Shaping a nanobody against 6-carboxy-5,6,7,8-tetrahydropterin synthase

A leucine on a helix, with tryptophans around it and acidic side chains nearby, marks the site studied here on 6-carboxy-5,6,7,8-tetrahydropterin synthase from Actinomycetes. The binder is a nanobody. All structures and binding effects described below are predicted by computation, and none is measured in a laboratory.

The target sequence is: MLTITKEFHFSSSHVLDRLPEGHPCARMHGHNYVVVLELSAPRAELNHAGFVRDYRELDVFKKWLDDTLDHRHLNEVMDGVSPSAENLAVWIHDLWREQLPELTAVRVSETPKTWVVYRPAPLRGPAG

The starting nanobody is: EVQLVESGGGLVQAGGSLRLSCVASGIITNGVLYAWYRQPPGNERDWVATIKGGGTVYADSVKGRFTVSRDNAKNTLYLQMNSLEPEDTATYYCWDKYRDIWGQGTLVTVSS

Numbering runs sequentially along each chain and follows no antibody scheme. At the start, Thr50, Lys52 and Val57 of the binder's CDR2 gather around that leucine, target Leu95. CDR1 meets target Asp79 and Asp94, CDR3 Lys97 pairs with the same Asp94, and the framework reaches target Glu98 and Gln99. Each design is built from and compared with the best so far, called the parent.

The first design, p.Thr50Phe + p.Gly53Ile + p.Gly54Ile in CDR2, is predicted to bind far worse. In the parent, Thr50 rests on target Leu95, Gly53 grazes the site, and Gly54 shares a backbone hydrogen bond with target Val77. The model cannot place the variant reliably. Added bulk may crowd the loop, but no single swap can be blamed.

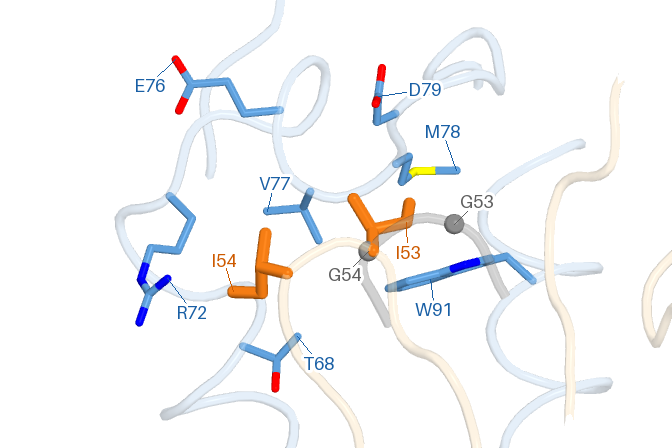
The swaps p.Gly53Ile + p.Gly54Ile, with old side chains gray, new ones orange, and target residues including Val77, Asp79 and Trp91 blue. Throughout, dashed lines are the polar contacts of just the one model drawn; the text goes by what most predictions agree on, which may be fewer bonds.

Combining p.Leu33Met + p.Gly54Met + p.Gly55Val is computed to be strongly unfavorable. The parent's Leu33, in CDR1, lies against target Asp94, while its Gly55 skims target Val77, Trp91 and Leu95. No dependable complex emerges, perhaps because the glycines allow a turn that these replacements resist.

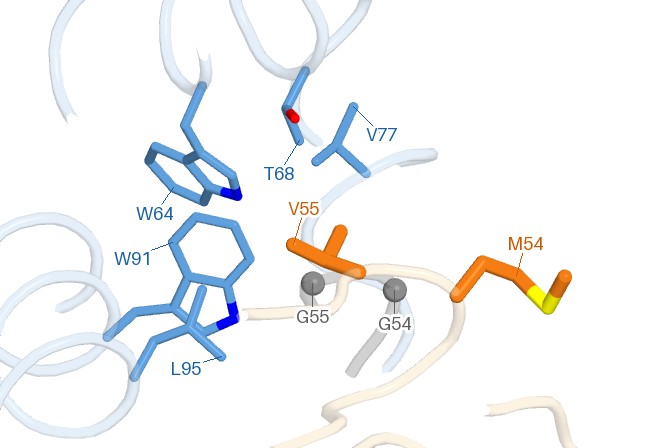
The swaps p.Gly54Met + p.Gly55Val beside target Trp64, Val77, Trp91 and Leu95.

On its own, p.Gly54Arg is predicted to strengthen binding. The backbone hydrogen bond to target Val77 survives, and the new side chain also lies against that valine. Arginine's long hydrocarbon stem probably supplies packing that glycine cannot. This design becomes the parent.

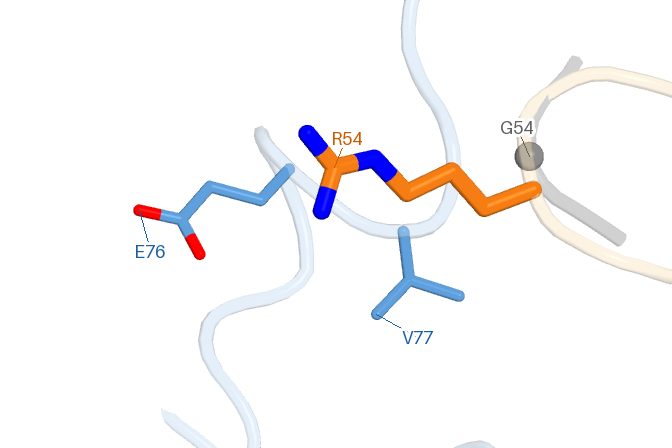
The swap p.Gly54Arg with target Glu76 and Val77.

With p.Gly55Pro + p.Val57Leu + p.Tyr58Asp in CDR2, the nanobody is much less likely to bind, by the model. The parent's Val57 nestles among target Trp64, Leu95 and Trp96, and its Tyr58 only brushes target Gln99. The variant's placement is uncertain, so strain from proline and a poorer hydrophobic fit remain conjectures.

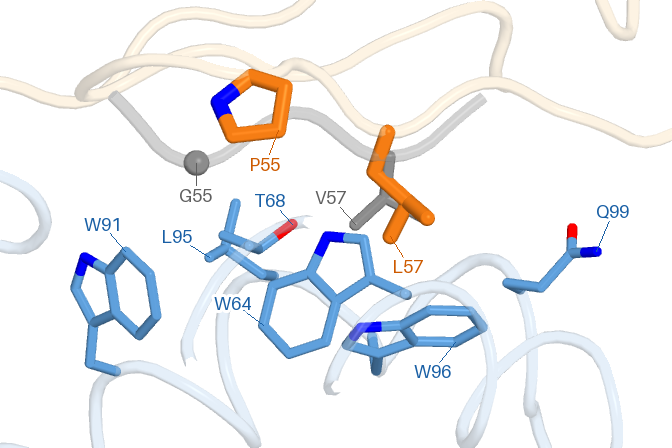
The swaps p.Gly55Pro + p.Val57Leu, overlaid on the parent's pose, near target Trp64, Leu95 and Trp96.

The design p.Asn30Lys + p.Lys52Leu + p.Thr56Phe is predicted to bind better. In CDR1, Lys30 replaces a hydrogen bond to target Asp79 with a salt bridge, and neighboring Gly31 gains a backbone hydrogen bond to that aspartate. In CDR2, Leu52 gives up lysine's salt bridge to target Asp94 and a backbone bond to target Trp91, but still rests on Trp91 and Leu95, a surface suited to a nonpolar side chain. Binder Phe56 keeps the backbone bond to target Trp64. The credit cannot be divided, and all three swaps pass into the new parent.

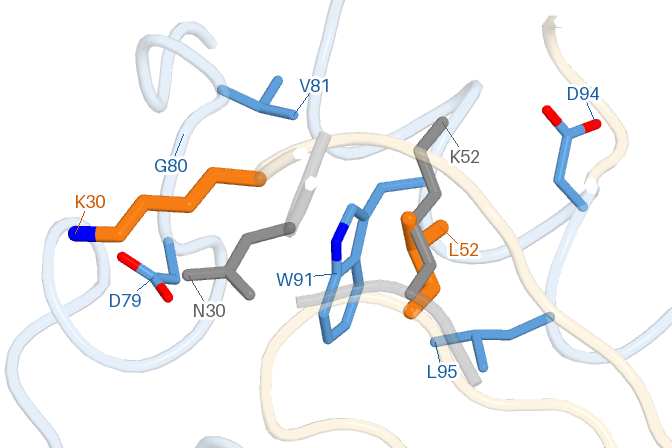
The swaps p.Asn30Lys + p.Lys52Leu with target Asp79, Trp91, Asp94 and Leu95.

Next, p.Leu52Ile + p.Gly53Met + p.Ala59Leu is predicted to weaken binding greatly. It reshapes the CDR2 side chain on target Trp91 and Leu95 and enlarges two small residues that scarcely reach the target. The model finds no convincing arrangement, possibly because the loop lacks room for them.

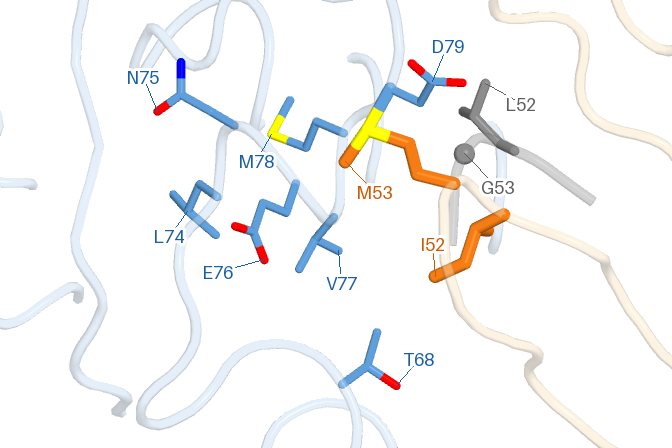
The swaps p.Leu52Ile + p.Gly53Met near target Glu76, Val77 and Asp79.

In CDR1, p.Leu33Arg is computed to be unfavorable. Arginine keeps leucine's contact with target Asp94, adds a hydrogen bond to its backbone and forms a salt bridge with target Glu98. It also comes close to target Arg97, and repulsion between the positive charges may outweigh those gains.

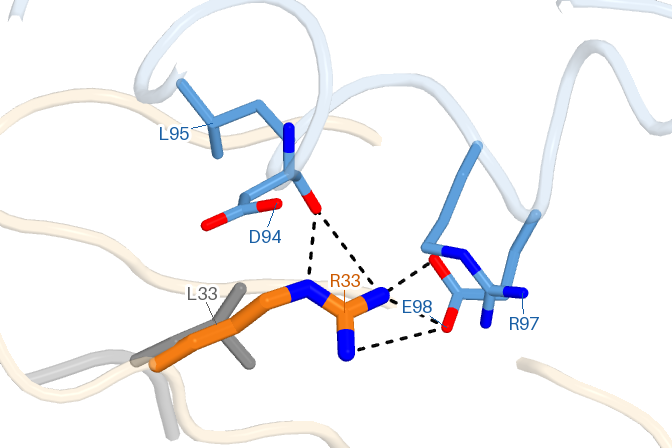
The swap p.Leu33Arg among target Asp94, Arg97 and Glu98.

The single swap p.Thr50Ile makes binding far less likely, by the model. The parent's threonine touches target Leu95, and isoleucine might seem a natural partner for a leucine, yet the variant has no trustworthy placement. The position may need threonine's size, its hydroxyl, or both.

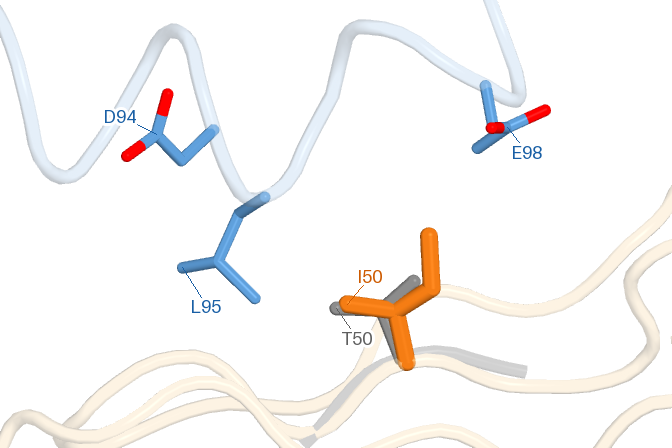
The swap p.Thr50Ile, overlaid on the parent's pose, with target Asp94, Leu95 and Glu98.

For p.Thr50Ile + p.Leu52Tyr + p.Arg54Lys, predicted binding is much worse. In this parent, Arg54 lies along target Glu76 and Val77 and bonds to the backbone of each. The new contacts cannot be read with confidence. Since p.Thr50Ile is damaging alone, the result says little about its companions.

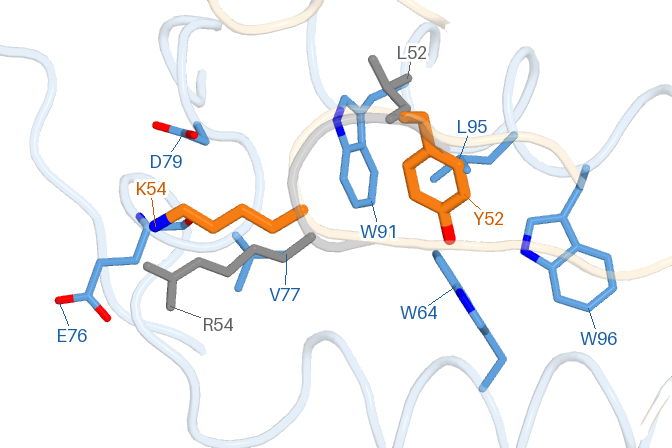
The swaps p.Leu52Tyr + p.Arg54Lys, overlaid on the parent's pose, near target Glu76, Val77, Trp91 and Leu95.

The combination p.Gly31Arg + p.Leu52Phe + p.Tyr58Arg is computed to be highly unfavorable. Binder Arg31 touches target Val81 but loses glycine's backbone bond to target Asp79. Binder Phe52 stays on target Trp91 and Leu95, adding contact with Val81 and a backbone bond to Trp91, while binder Arg58 remains peripheral. The lost CDR1 bond may matter more than the added packing, though it is not tested separately.

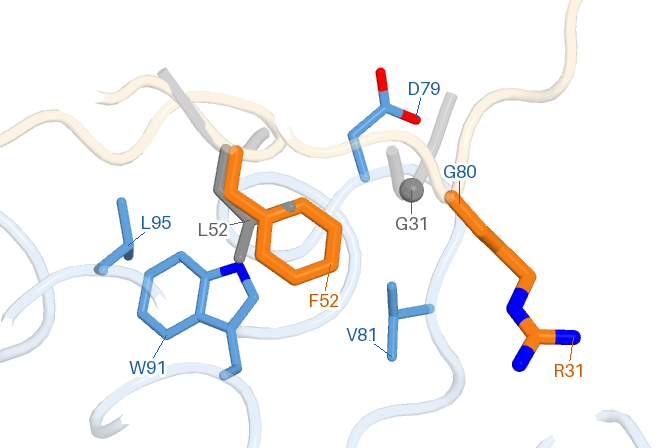
The swaps p.Gly31Arg + p.Leu52Phe with target Asp79, Val81, Trp91 and Leu95.

Taken alone, p.Val57Leu is predicted to weaken binding. The parent's valine contacts target Trp64, Leu95, Trp96 and Gln99, whereas leucine retains only Leu95 and Trp96. Binder Phe56 also loses its bond to target Trp64, and binder Lys97 its salt bridge to target Asp94. The longer side chain seems to shift how the nanobody sits.

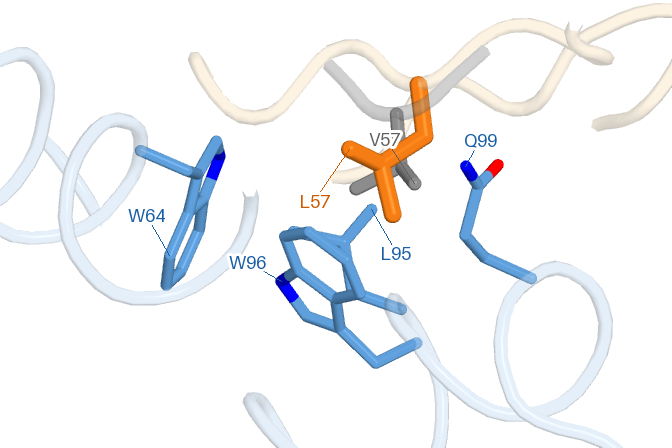
The swap p.Val57Leu among target Trp64, Leu95, Trp96 and Gln99.

A nanobody carrying p.Thr50Ala + p.Gly53Pro + p.Tyr58Met is far less likely to bind, by the model. Its position on the target is unresolved. Alanine would offer less surface to target Leu95, and proline could distort CDR2, but these effects cannot be separated.

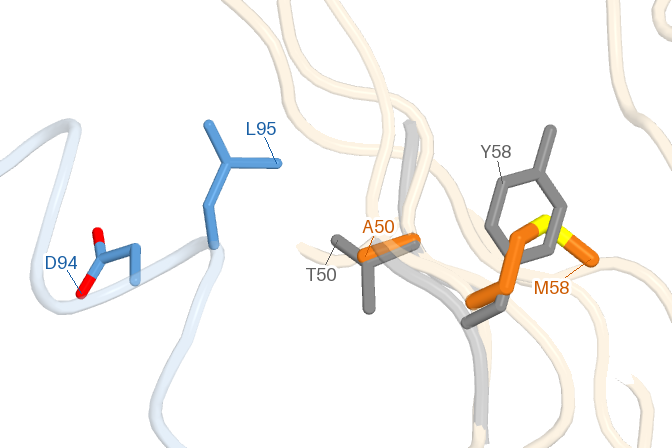
The swaps p.Thr50Ala + p.Tyr58Met, overlaid on the parent's pose, with target Asp94 and Leu95.

The swap p.Thr50Asp is predicted to weaken binding sharply, and yields no reliable complex. It would put a negative charge where threonine meets target Leu95, near target Asp94 and Glu98. Both the nonpolar and the acidic neighbors are plausibly poor company for aspartate.

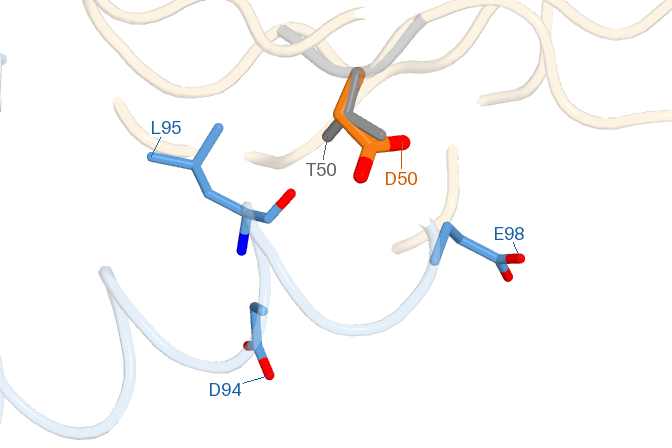
The swap p.Thr50Asp, overlaid on the parent's pose, near target Asp94, Leu95 and Glu98.

Together, p.Arg54Lys + p.Phe56Thr + p.Val57Ala are computed to be very unfavorable. Binder Lys54 keeps most of arginine's contacts but drops the bond to the backbone of target Glu76. Binder Thr56 makes no bond to target Trp64, and Ala57 hardly reaches the surface that valine covers. The links from binder Asp60 to target Gln99 and from binder Lys97 to target Asp94 also vanish. Because Thr56 does make its bond in the starting nanobody, the shrunken position 57 is a reasonable but unproven suspect.

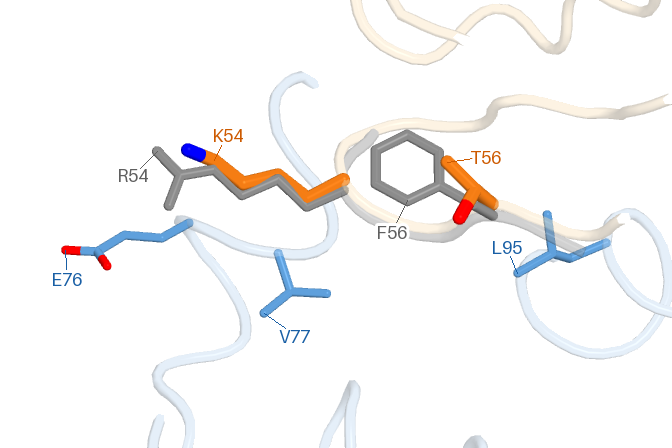
The swaps p.Arg54Lys + p.Phe56Thr with target Glu76, Val77 and Leu95.

With p.Tyr58Phe, predicted binding is essentially unchanged, and the parent is kept. Tyrosine only grazes target Gln99, and phenylalanine bonds to it through the binder's backbone, with no evident benefit. The tyrosine hydroxyl appears dispensable.

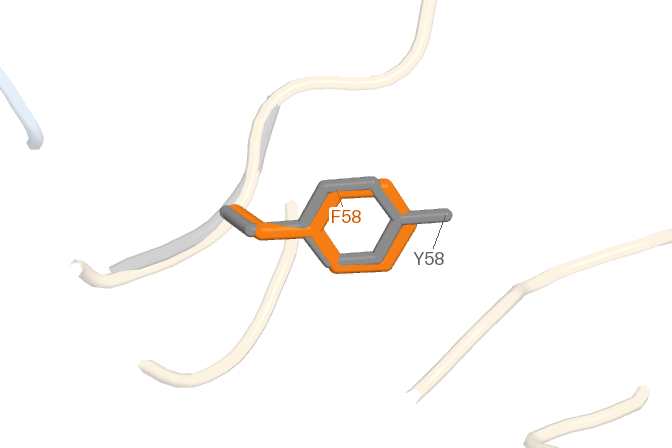
The swap p.Tyr58Phe, with no target residue close enough to draw.

The design p.Thr50Trp is predicted to bind much worse. The model cannot settle on a complex, and the large indole ring probably does not fit where threonine meets target Leu95.

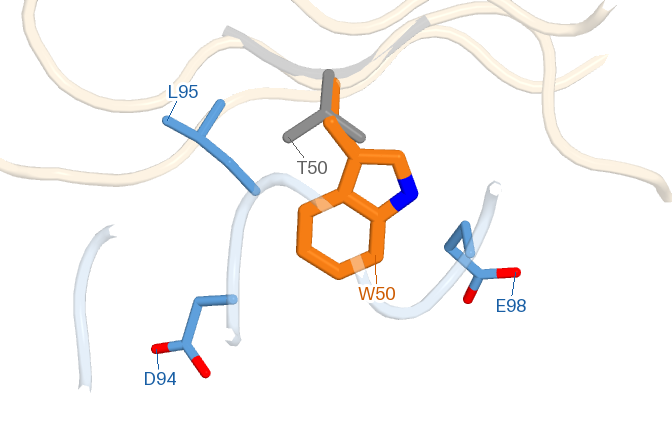
The swap p.Thr50Trp, overlaid on the parent's pose, beside target Asp94, Leu95 and Glu98.

The swap p.Tyr58Gly makes the nanobody less likely to bind, by the model. Old and new residues alike make only glancing contact with target Gln99, so the contacts do not explain the loss. The aromatic ring may instead support the nanobody's own structure.

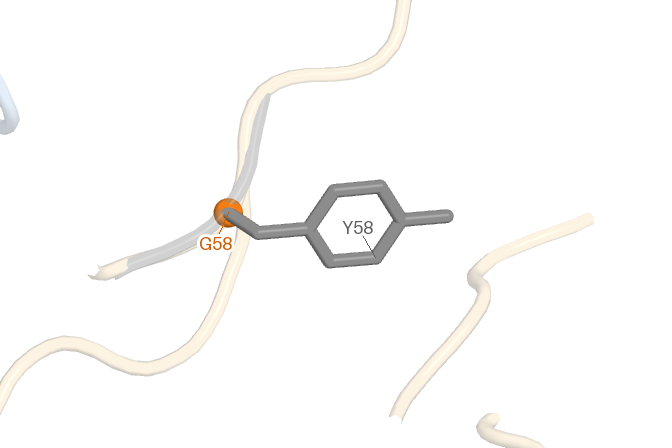
The swap p.Tyr58Gly, with no target residue near enough to show.

The best design overall carries p.Asn30Lys + p.Lys52Leu + p.Gly54Arg + p.Thr56Phe. It is predicted to bind far better than the starting nanobody, and its interface is modelled with confidence.

Its sequence is: EVQLVESGGGLVQAGGSLRLSCVASGIITKGVLYAWYRQPPGNERDWVATILGRGFVYADSVKGRFTVSRDNAKNTLYLQMNSLEPEDTATYYCWDKYRDIWGQGTLVTVSS

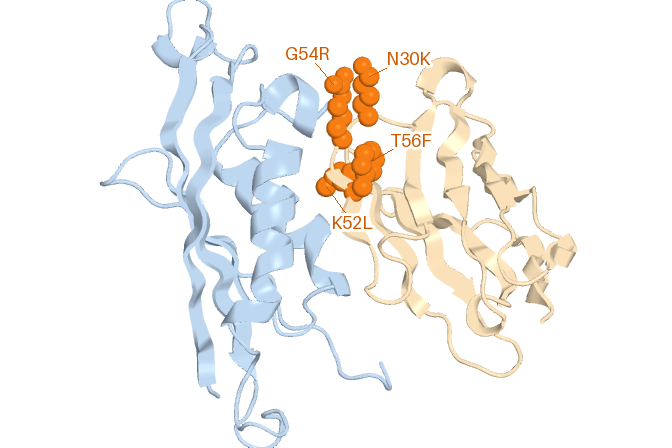
The whole final complex, with the target pale blue, the binder pale orange, and side chains that differ from the start as orange spheres.

Against this target, the predictions favor a CDR2 closely fitted to target Leu95 and the surrounding tryptophans. In the binder, that means threonine at 50 and valine at 57, with arginine at 54 lying along target Glu76 and Val77. Lysine at 30, paired with target Asp79, leucine at 52 and phenylalanine at 56 are favored as a set. Backbone hydrogen bonds tie binder positions 31, 54 and 56 to target Asp79, Val77 and Trp64, respectively. Around them, binder Leu33 and Lys97 hold target Asp94, while framework Tyr37, Trp47 and Asp60 engage target Glu98 and Gln99. Binder position 58 accepts either tyrosine or phenylalanine.

The predictions disfavor replacing the binder's Thr50, lengthening its Val57, stripping the ring from position 58, and placing arginine at 33 beside target Arg97. Bulky residues or proline at binder Gly53 and Gly55 also look risky, although that evidence comes only from combined swaps.